A tyrosine on a lysine-rich loop is the landmark of this site on an endonuclease from Methylococcaceae. Beside the loop lie a short stretch of strand and helices bearing arginines and lysines. The binder is a helical minibinder of 90 residues.

Target sequence: MNWSVYIILCTDGSLYTGVTTDMSRRYQQHTQGKGAKYFYGRKPKELVFLENGHSKRTACQREAAIKKLPKLKKLELIDLAKPLEFK

Starting binder: MSIEERLQRLQERFLKSIFKIQDRVFGSEDEEELKEQMDKLDRLYDASRKKLKEIDPKHEELFDFIDQTYDNLSLNIEDKIEEVRKKAAQ

The predicted pose of the binder on its target:
């Protein structure tokens, strides 16, 4: 269970959803322009969602489900996943 | 068949094919099979974008869906090929 589902905010405001077993290496790949169809002319700005502990199957199912969401629903998902800060 | 139904069928067929490719890739330790799956992915991508252009050339969300899905799976196939090559070099 070493698959992660992630969302990257790009500099143009778009959201990219993917799965990987190594988020650090994958983020570096994206900063180097890997992902030639979607990342052509786009750059990562920030990792805004990370959901660890998936199997291969559950990560891919989750990825597809997230990709089908309208952008507003993706933003709601990102906001709900952030830790709450209590003072 | 309505445009909306044609778009839904295209997305469903694309994802079904993606999952088949993913299953073959993640179960494989054979570089030649992995390259074959990459070729299948390239052909699936091209056919799916061509079909989408025929149905609704302004459907930005579905073009983005196809492009993102292609990019992520292609990178995961490349990672798997590199893993297989490292094992063969040991």
């Amino acid at each position: 269970m070493n698959w992660s589902v992630y969302i990257i905010l790009c500099t143009d405001g778009s959201l990219y959803t993917g799965v990987t077993t190594d988020m650090s290496r994958r983020y570096q790949q994206h900063t180097q322009g890997k992902g030639a169809k979607y990342f052509y002319g786009r750059k990562p700005k920030e990792l805004v969602f990370l959901e660890n502990g998936h199997s291969k199957r559950t990560a891919c199912q989750r990825e597809a489900a997230i990709k089908k969401l309208p952008k507003l629903k993706k933003l709601e998902l990102i906001d709900l996943a952030k830790p709450l800060e209590f003072k | 068949m309505s445009i909306e139904e044609r778009l839904q069928r295209l997305q469903e067929r694309f994802l079904k094919s993606i999952f088949k490719i993913q299953d073959r890739v993640f179960g494989s330790e054979d570089e030649e099979e992995l390259k074959e799956q990459m070729d299948k992915l390239d052909r699936l991508y091209d056919a799916s974008r061509k079909k989408l252009k025929e149905i609704d050339p302004k459907h930005e969300e579905l073009f983005d869906f196809i492009d993102q899905t292609y990019d992520n799976l292609s990178l995961n196939i490349e990672d798997k090929i590199e893993e297989v090559r490292k094992k063969a070099a040991q």

All structures and effects on binding described here are a prediction model's estimates, plausible perhaps, but never measured.

Binder helix 3 runs along target Y38, the loop tyrosine, and the neighboring strand, while helix 1 covers target W3 and the helix carrying K56, C60 and A64. Every mutation is in the binder, and each mutant is compared with the parent, the best design up to that point.

The first mutant carries Q8E and N72D. Q8, in helix 1, has no steady target contact. N72, in helix 3, lies on target G18 and hydrogen-bonds to Y6, Y16 and the V19 backbone. The pair is predicted to stabilize the complex and becomes the parent. D72 gives up the Y6 bond but forms a salt bridge with target R26, which plausibly outweighs sitting near the like-charged target E63. E8 stays out of contact, though its share cannot be separated.

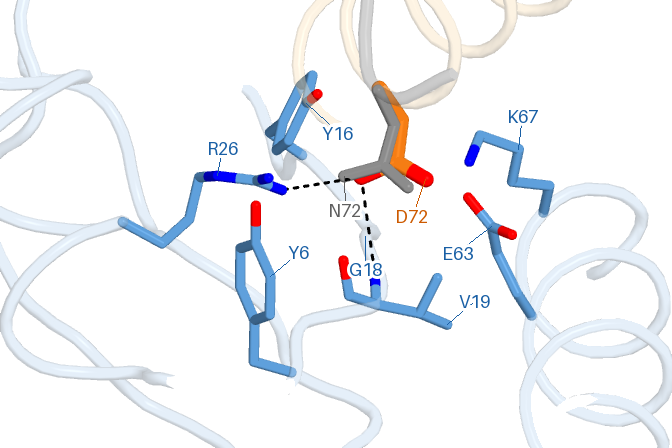
N72D, with the old side chain in gray, the new one in orange, and target residues including Y6, V19, R26 and E63 in blue. Here and below, any dashes link polar atoms that lie close in one sampled model; the text counts only contacts that most of the models share.

L15M and F19I alter helix 1, where L15 rests on target A64 and F19 on C60 and A64. The calculation disfavors this mutant. M15 only grazes A64, and I19 has no lasting contact. Both remain hydrophobic, so shape probably matters here: a short, branched isoleucine cannot reach as far as a phenyl ring.

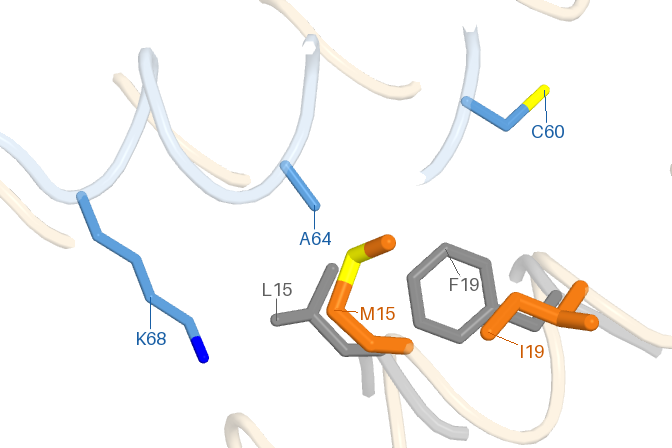
L15M and F19I with target C60, A64 and K68.

Next, F19Y adds a hydroxyl to that ring, and F26A trims the helix 1 residue lying against target W3 and K56. Binding is predicted to diminish sharply. Y19 merely brushes target C60, Q61 and A64, while A26 keeps K56 but loses W3. Poorer nonpolar packing at both positions is the likely cost.

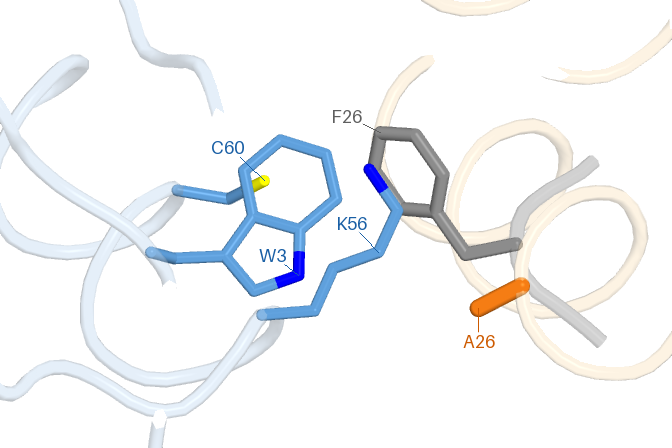
F26A with target W3, K56 and C60.

D67W and Q68M sit midway along helix 3. D67 leans on target K37 and Y38; Q68 lies against Y16 and Y38 and hydrogen-bonds to Y38 and the backbone of target L15 and T17. The mutant is predicted to destabilize the complex. W67 keeps the same partners, and M68 nestles among target Y16, T17, Y38 and K67 without the hydrogen bonds. Added packing seems a poor substitute for an amide that pairs with backbone.

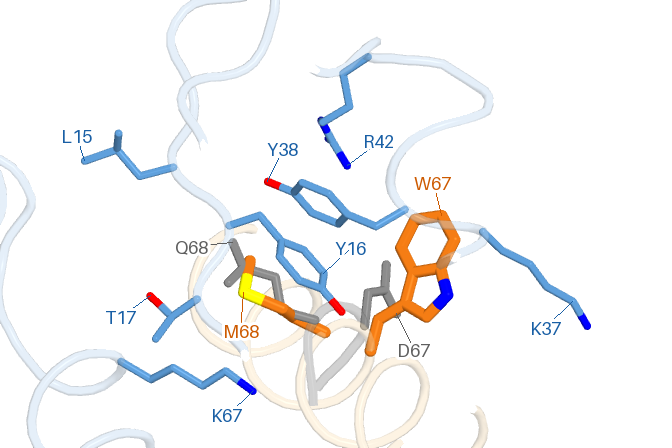
Q68M and D67W with target L15, Y16, T17, K37, Y38 and K67.

Also on helix 3, F65H replaces a ring resting on target K67, and D79N neutralizes a carboxylate that pairs with target R25 and R26 and hydrogen-bonds to Q29. These mutations are strongly disfavored by the calculation, which finds no reliable placement for the binder. Lost charge pairing or a more polar ring could be responsible, but there are no trustworthy contacts to check.

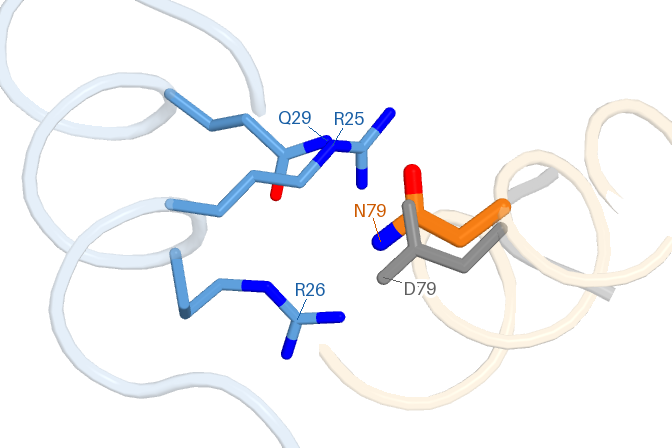
D79N, laid onto the parent's pose, with target R25, R26 and Q29.

F19M and F26T revisit the helix 1 rings, the former on target C60 and A64, the latter on W3 and K56. A large destabilization of the complex is predicted. M19 retains only C60, and T26 scarcely reaches K56. As with alanine, a small residue at position 26 leaves the target tryptophan without its aromatic partner, which probably contributes.

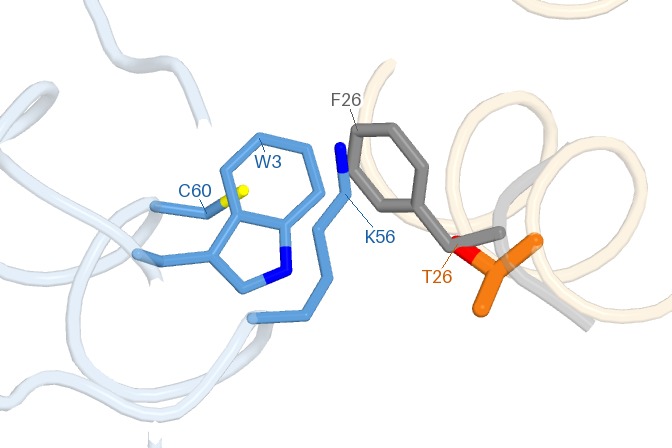
F26T with target W3, K56 and C60.

The following mutant combines F14L and Q22V in helix 1, M38Q in helix 2 and E61A in helix 3. Of the old residues, only Q22 steadily touches the target, at C60. The set is predicted to boost binding, and all four mutations pass into the new parent. V22 contacts both target K56 and C60, while the others remain off the interface. A compact nonpolar group may suit the cysteine and the lysine's hydrocarbon stem, although the other mutations could help through the binder's own fold.

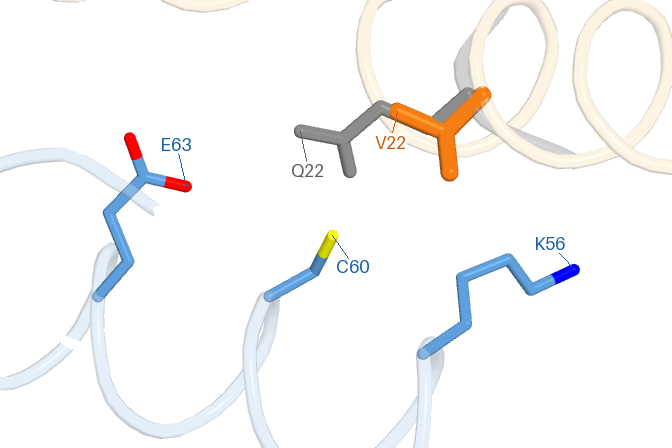
Q22V with target K56, C60 and E63.

Y70L and N76L put leucines on helix 3. Y70 lies against target K37, and N76 touches W3 while hydrogen-bonding to R26 and the V19 backbone. The calculation heavily disfavors the pair. L70 falls out of contact, and L76 keeps only W3. Leucine is close to asparagine in size but cannot make its hydrogen bonds, a likely part of the penalty.

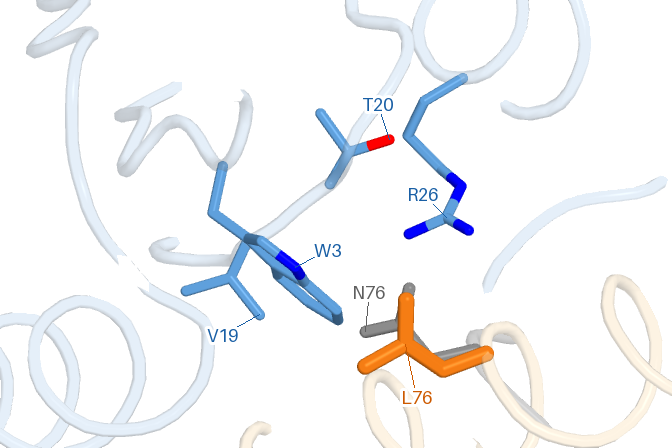
N76L with target W3, V19, T20 and R26.

D67Q and D71F face the target loop. D67 touches K37 and Y38, while D71 tucks against Y16 and the loop, hydrogen-bonding to the backbone from A36 through F39. Predicted binding diminishes. F71 finds a broad surface, including target Y16, H30, Y38 and F39, but makes no backbone bonds. Binder positions 45, 67, 70 and 71 all let go of target K37, so the ring may be crowding the loop away.

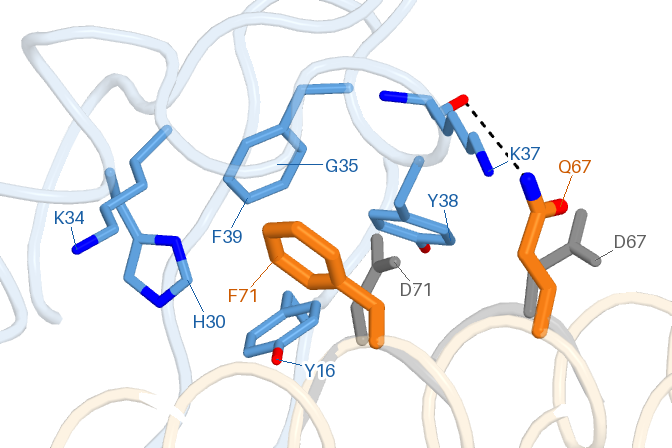
D71F and D67Q with target Y16, H30, K34, G35, K37, Y38 and F39.

In helix 1, D23 forms a salt bridge with target K56. D23Y is tried with D67N, again at the residue against target K37 and Y38. Together they are predicted to destabilize the complex greatly. Y23 makes no steady contact, N67 keeps its neighbors, and binder D71 loses part of its hold on the loop. Each mutation removes a negative charge near a target lysine, suggesting an electrostatic cost.

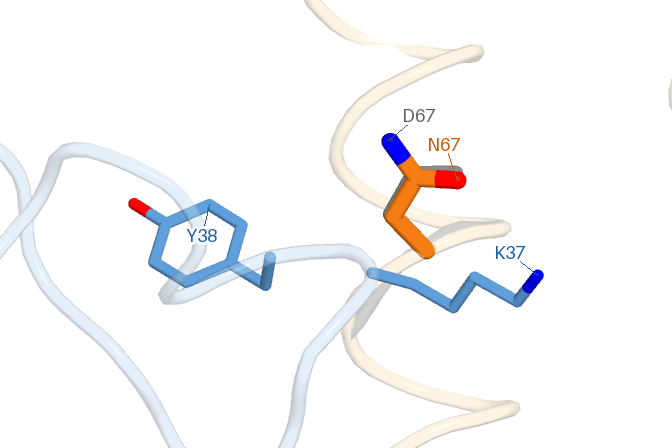
D67N with target K37 and Y38.

F26H changes the ring on target W3 and K56, and D71E lengthens the acid bonded to the loop backbone. This mutant is strongly disfavored by the calculation. H26 loses W3, and E71 keeps its backbone bond only to target A36. The extra methylene may put the carboxylate out of register, but the lost tryptophan contact could matter as much or more.

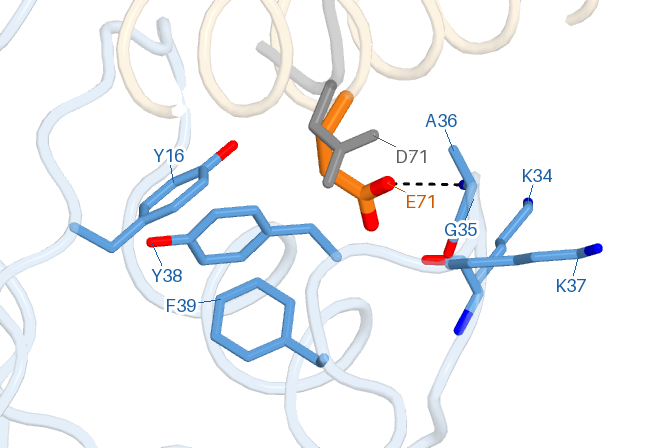
D71E with target Y16, A36, K37, Y38 and F39.

Q68H and D72A both face the target strand, where Q68 bonds to the L15 and T17 backbone, and D72 to the V19 backbone as well as R26. The prediction is for greatly diminished binding, and no dependable bound structure emerges. Changing both of these polar side chains together may leave helix 3 with too little to fix its position.

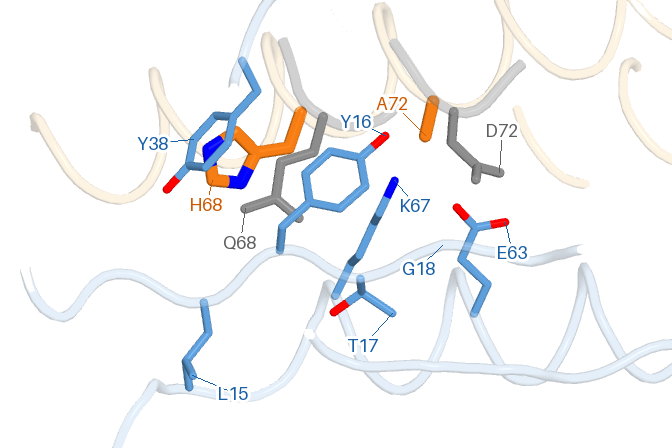
D72A and Q68H with target L15, Y16, T17, G18, Y38 and E63.

V22F enlarges the residue on target K56 and C60, while D71V replaces the aspartate bonded to the loop backbone. Predicted binding is essentially unchanged, and the parent stays. F22 extends to target W3; V71 rests on Y16, G35 and Y38 without the backbone bonds. Those bonds are evidently dispensable in this setting. A gain at 22 may offset a loss at 71, or both mutations may be nearly neutral.

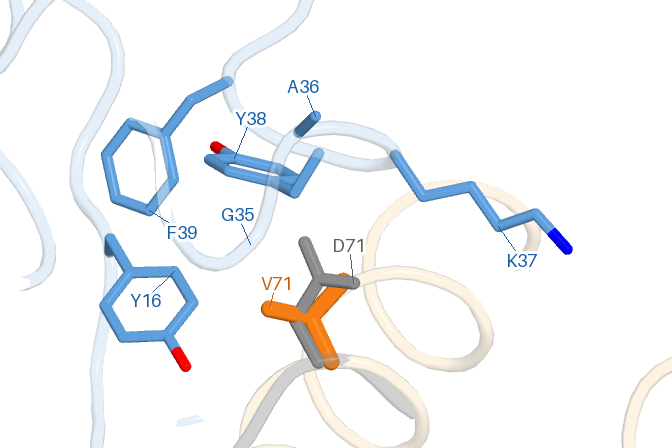
D71V with target Y16, G35, A36, K37, Y38 and F39.

Another substitution of the loop-binding aspartate, D71Q, comes with L75W, a helix turn further on, where leucine lies against target R26 and K34. The complex is predicted to be much less stable. W75 spreads over target Y16, R26, Q29, H30 and F39, but Q71 touches only Y16 and G35, and binder D64 and D67 lose loop contacts. Since valine is tolerated in the previous mutant, missing backbone bonds may be only part of the cause; the bulky indole may also push the helix off the loop.

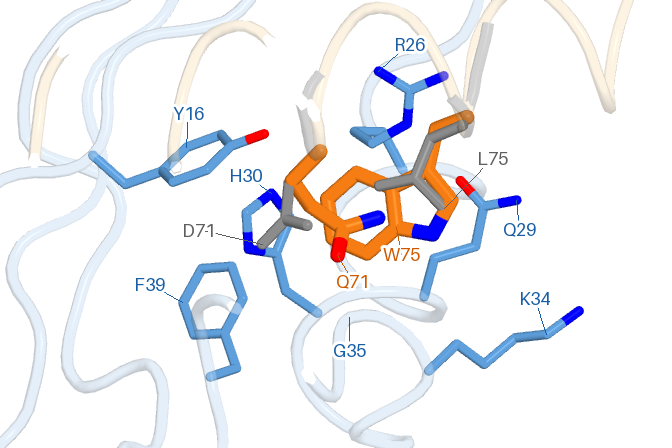
D71Q and L75W with target Y16, R26, Q29, H30, K34, G35 and F39.

Y45D, in helix 2, is combined with D64Y, F65V and D79E. In the parent, Y45 rests on target K37, D64 meets Y38 and pairs with R42, F65 rests on K67, and D79 engages R25, R26 and Q29. The calculation disfavors the combination by a wide margin. E79 preserves its interactions, but D45 loses contact, Y64 only skims R42, and V65 hardly meets K67. The damage therefore probably comes from those three positions.

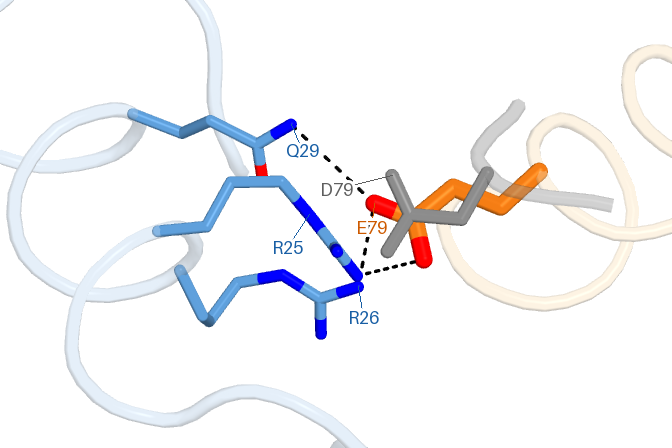
D79E with target R25, R26 and Q29.

Q68D and N76E turn amides into acids, where Q68 bonds to the target L15 and T17 backbone and N76 to the V19 backbone and R26. A steep fall in binding is predicted, and the binder shifts on the target. D68 pairs with target K67, and E76 pairs with R26 and bonds to T20 and T21, but the original backbone bonds disappear. An amide can both donate and accept hydrogen bonds, whereas a carboxylate only accepts, which may explain why new salt bridges do not compensate.

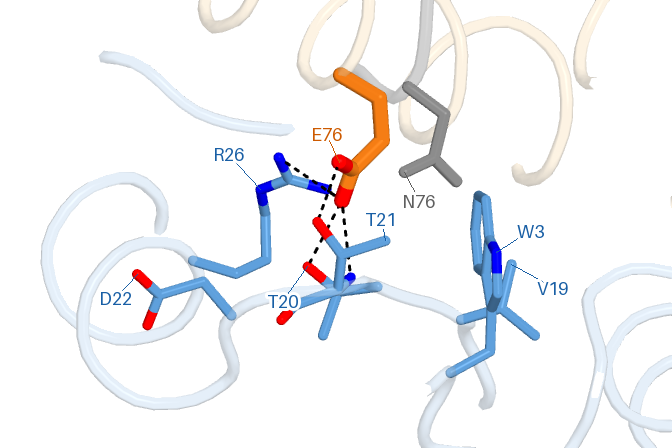
N76E with target W3, V19, T20, T21, D22 and R26.

F26N, F65I, Y70M and N76H replace the rings on target W3, K67 and K37, along with the amide bonded to V19 and R26. The mutant is predicted to destabilize the complex severely, and its placement is too uncertain to interpret. Each position has already featured in a disfavored mutant, so the blame cannot be assigned to one.

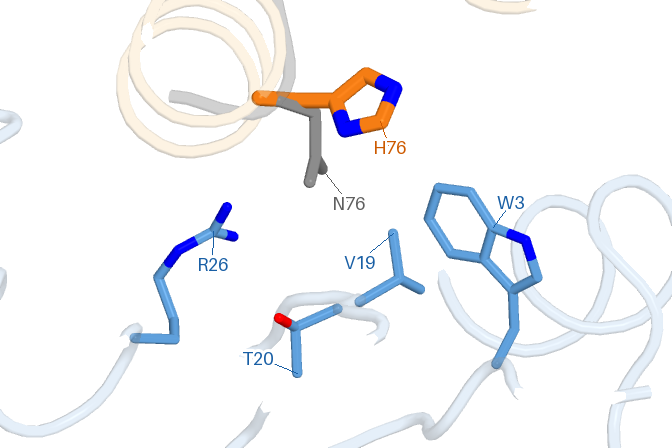
N76H with target W3, V19, T20 and R26.

L34I changes a helix 2 residue with no steady target contact, and T69S shortens a helix 3 residue that just grazes target K67. The calculation favors this pair, which becomes the parent. I34 remains off the interface and S69 still only grazes K67, so the contacts do not explain the gain.

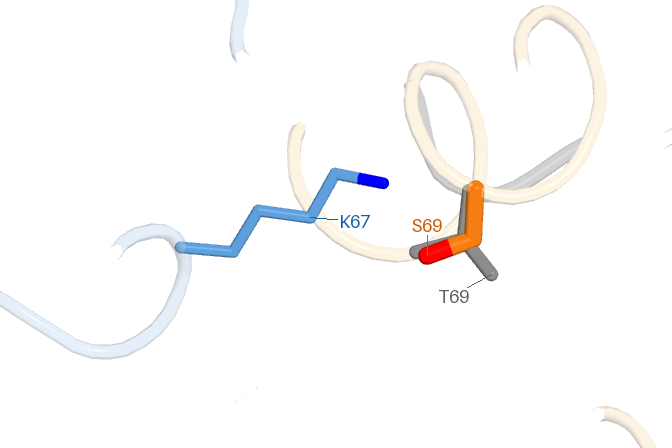
T69S with target K67.

Y45Q removes a ring from target K37, and D72P replaces the aspartate engaging Y16, G18, V19 and R26. Binding is predicted to diminish drastically, with no credible docked arrangement. Proline cannot form the salt bridge and lacks the backbone NH that a helix needs, so it may distort helix 3 at the center of the interface. Y45Q may add to the loss.

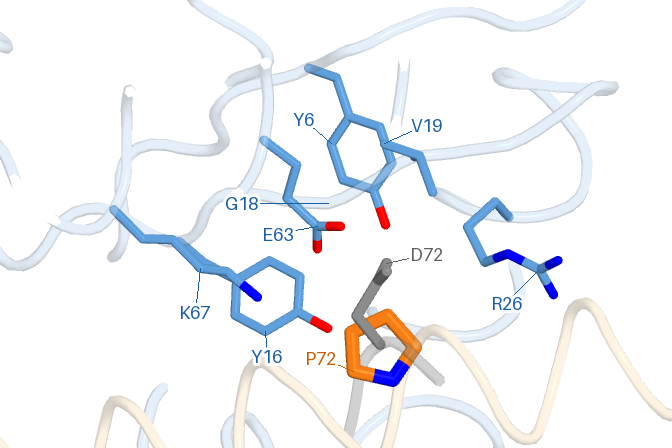
D72P with target Y6, Y16, G18, V19, R26 and E63.

The best design overall carries Q8E, F14L, Q22V, L34I, M38Q, E61A, T69S and N72D. The calculation strongly favors it over the starting binder and models its interface with confidence.

Final binder: MSIEERLERLQERLLKSIFKIVDRVFGSEDEEEIKEQQDKLDRLYDASRKKLKEIDPKHEALFDFIDQSYDDLSLNIEDKIEEVRKKAAQ

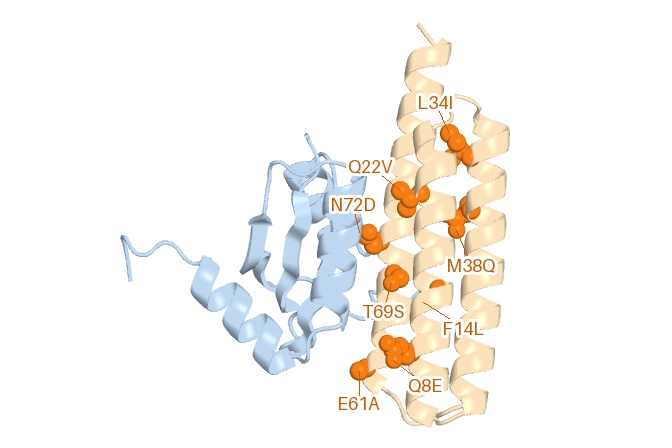
The whole final complex, with the target in pale blue, the binder in pale orange, and side chains that differ from the start as orange spheres.

Because every mutant changes several residues, the preferences at single positions are inferences. The predictions favor a polar helix 3 fitted to the target's exposed backbone: glutamine at 68 for target L15 and T17, aspartate at 72 and asparagine at 76 for V19 and R26, and an acid at 79 for R25 and R26. At the target loop they favor aspartates at 64, 67 and 71, with tyrosines at 45 and 70 against K37. Position 71 has some latitude, since valine there is tolerated alongside F22.

Elsewhere the predictions favor nonpolar cover: binder L15 on target A64, F19 and a hydrophobic residue at 22 on C60, F26 on W3, and F65 on K67, with binder D23 pairing with target K56. They argue against smaller or more polar replacements for those phenylalanines, large rings at 71 or 75, proline within helix 3, and trading the amides at 68 and 76 for acids or hydrophobes, even when the replacement picks up new contacts.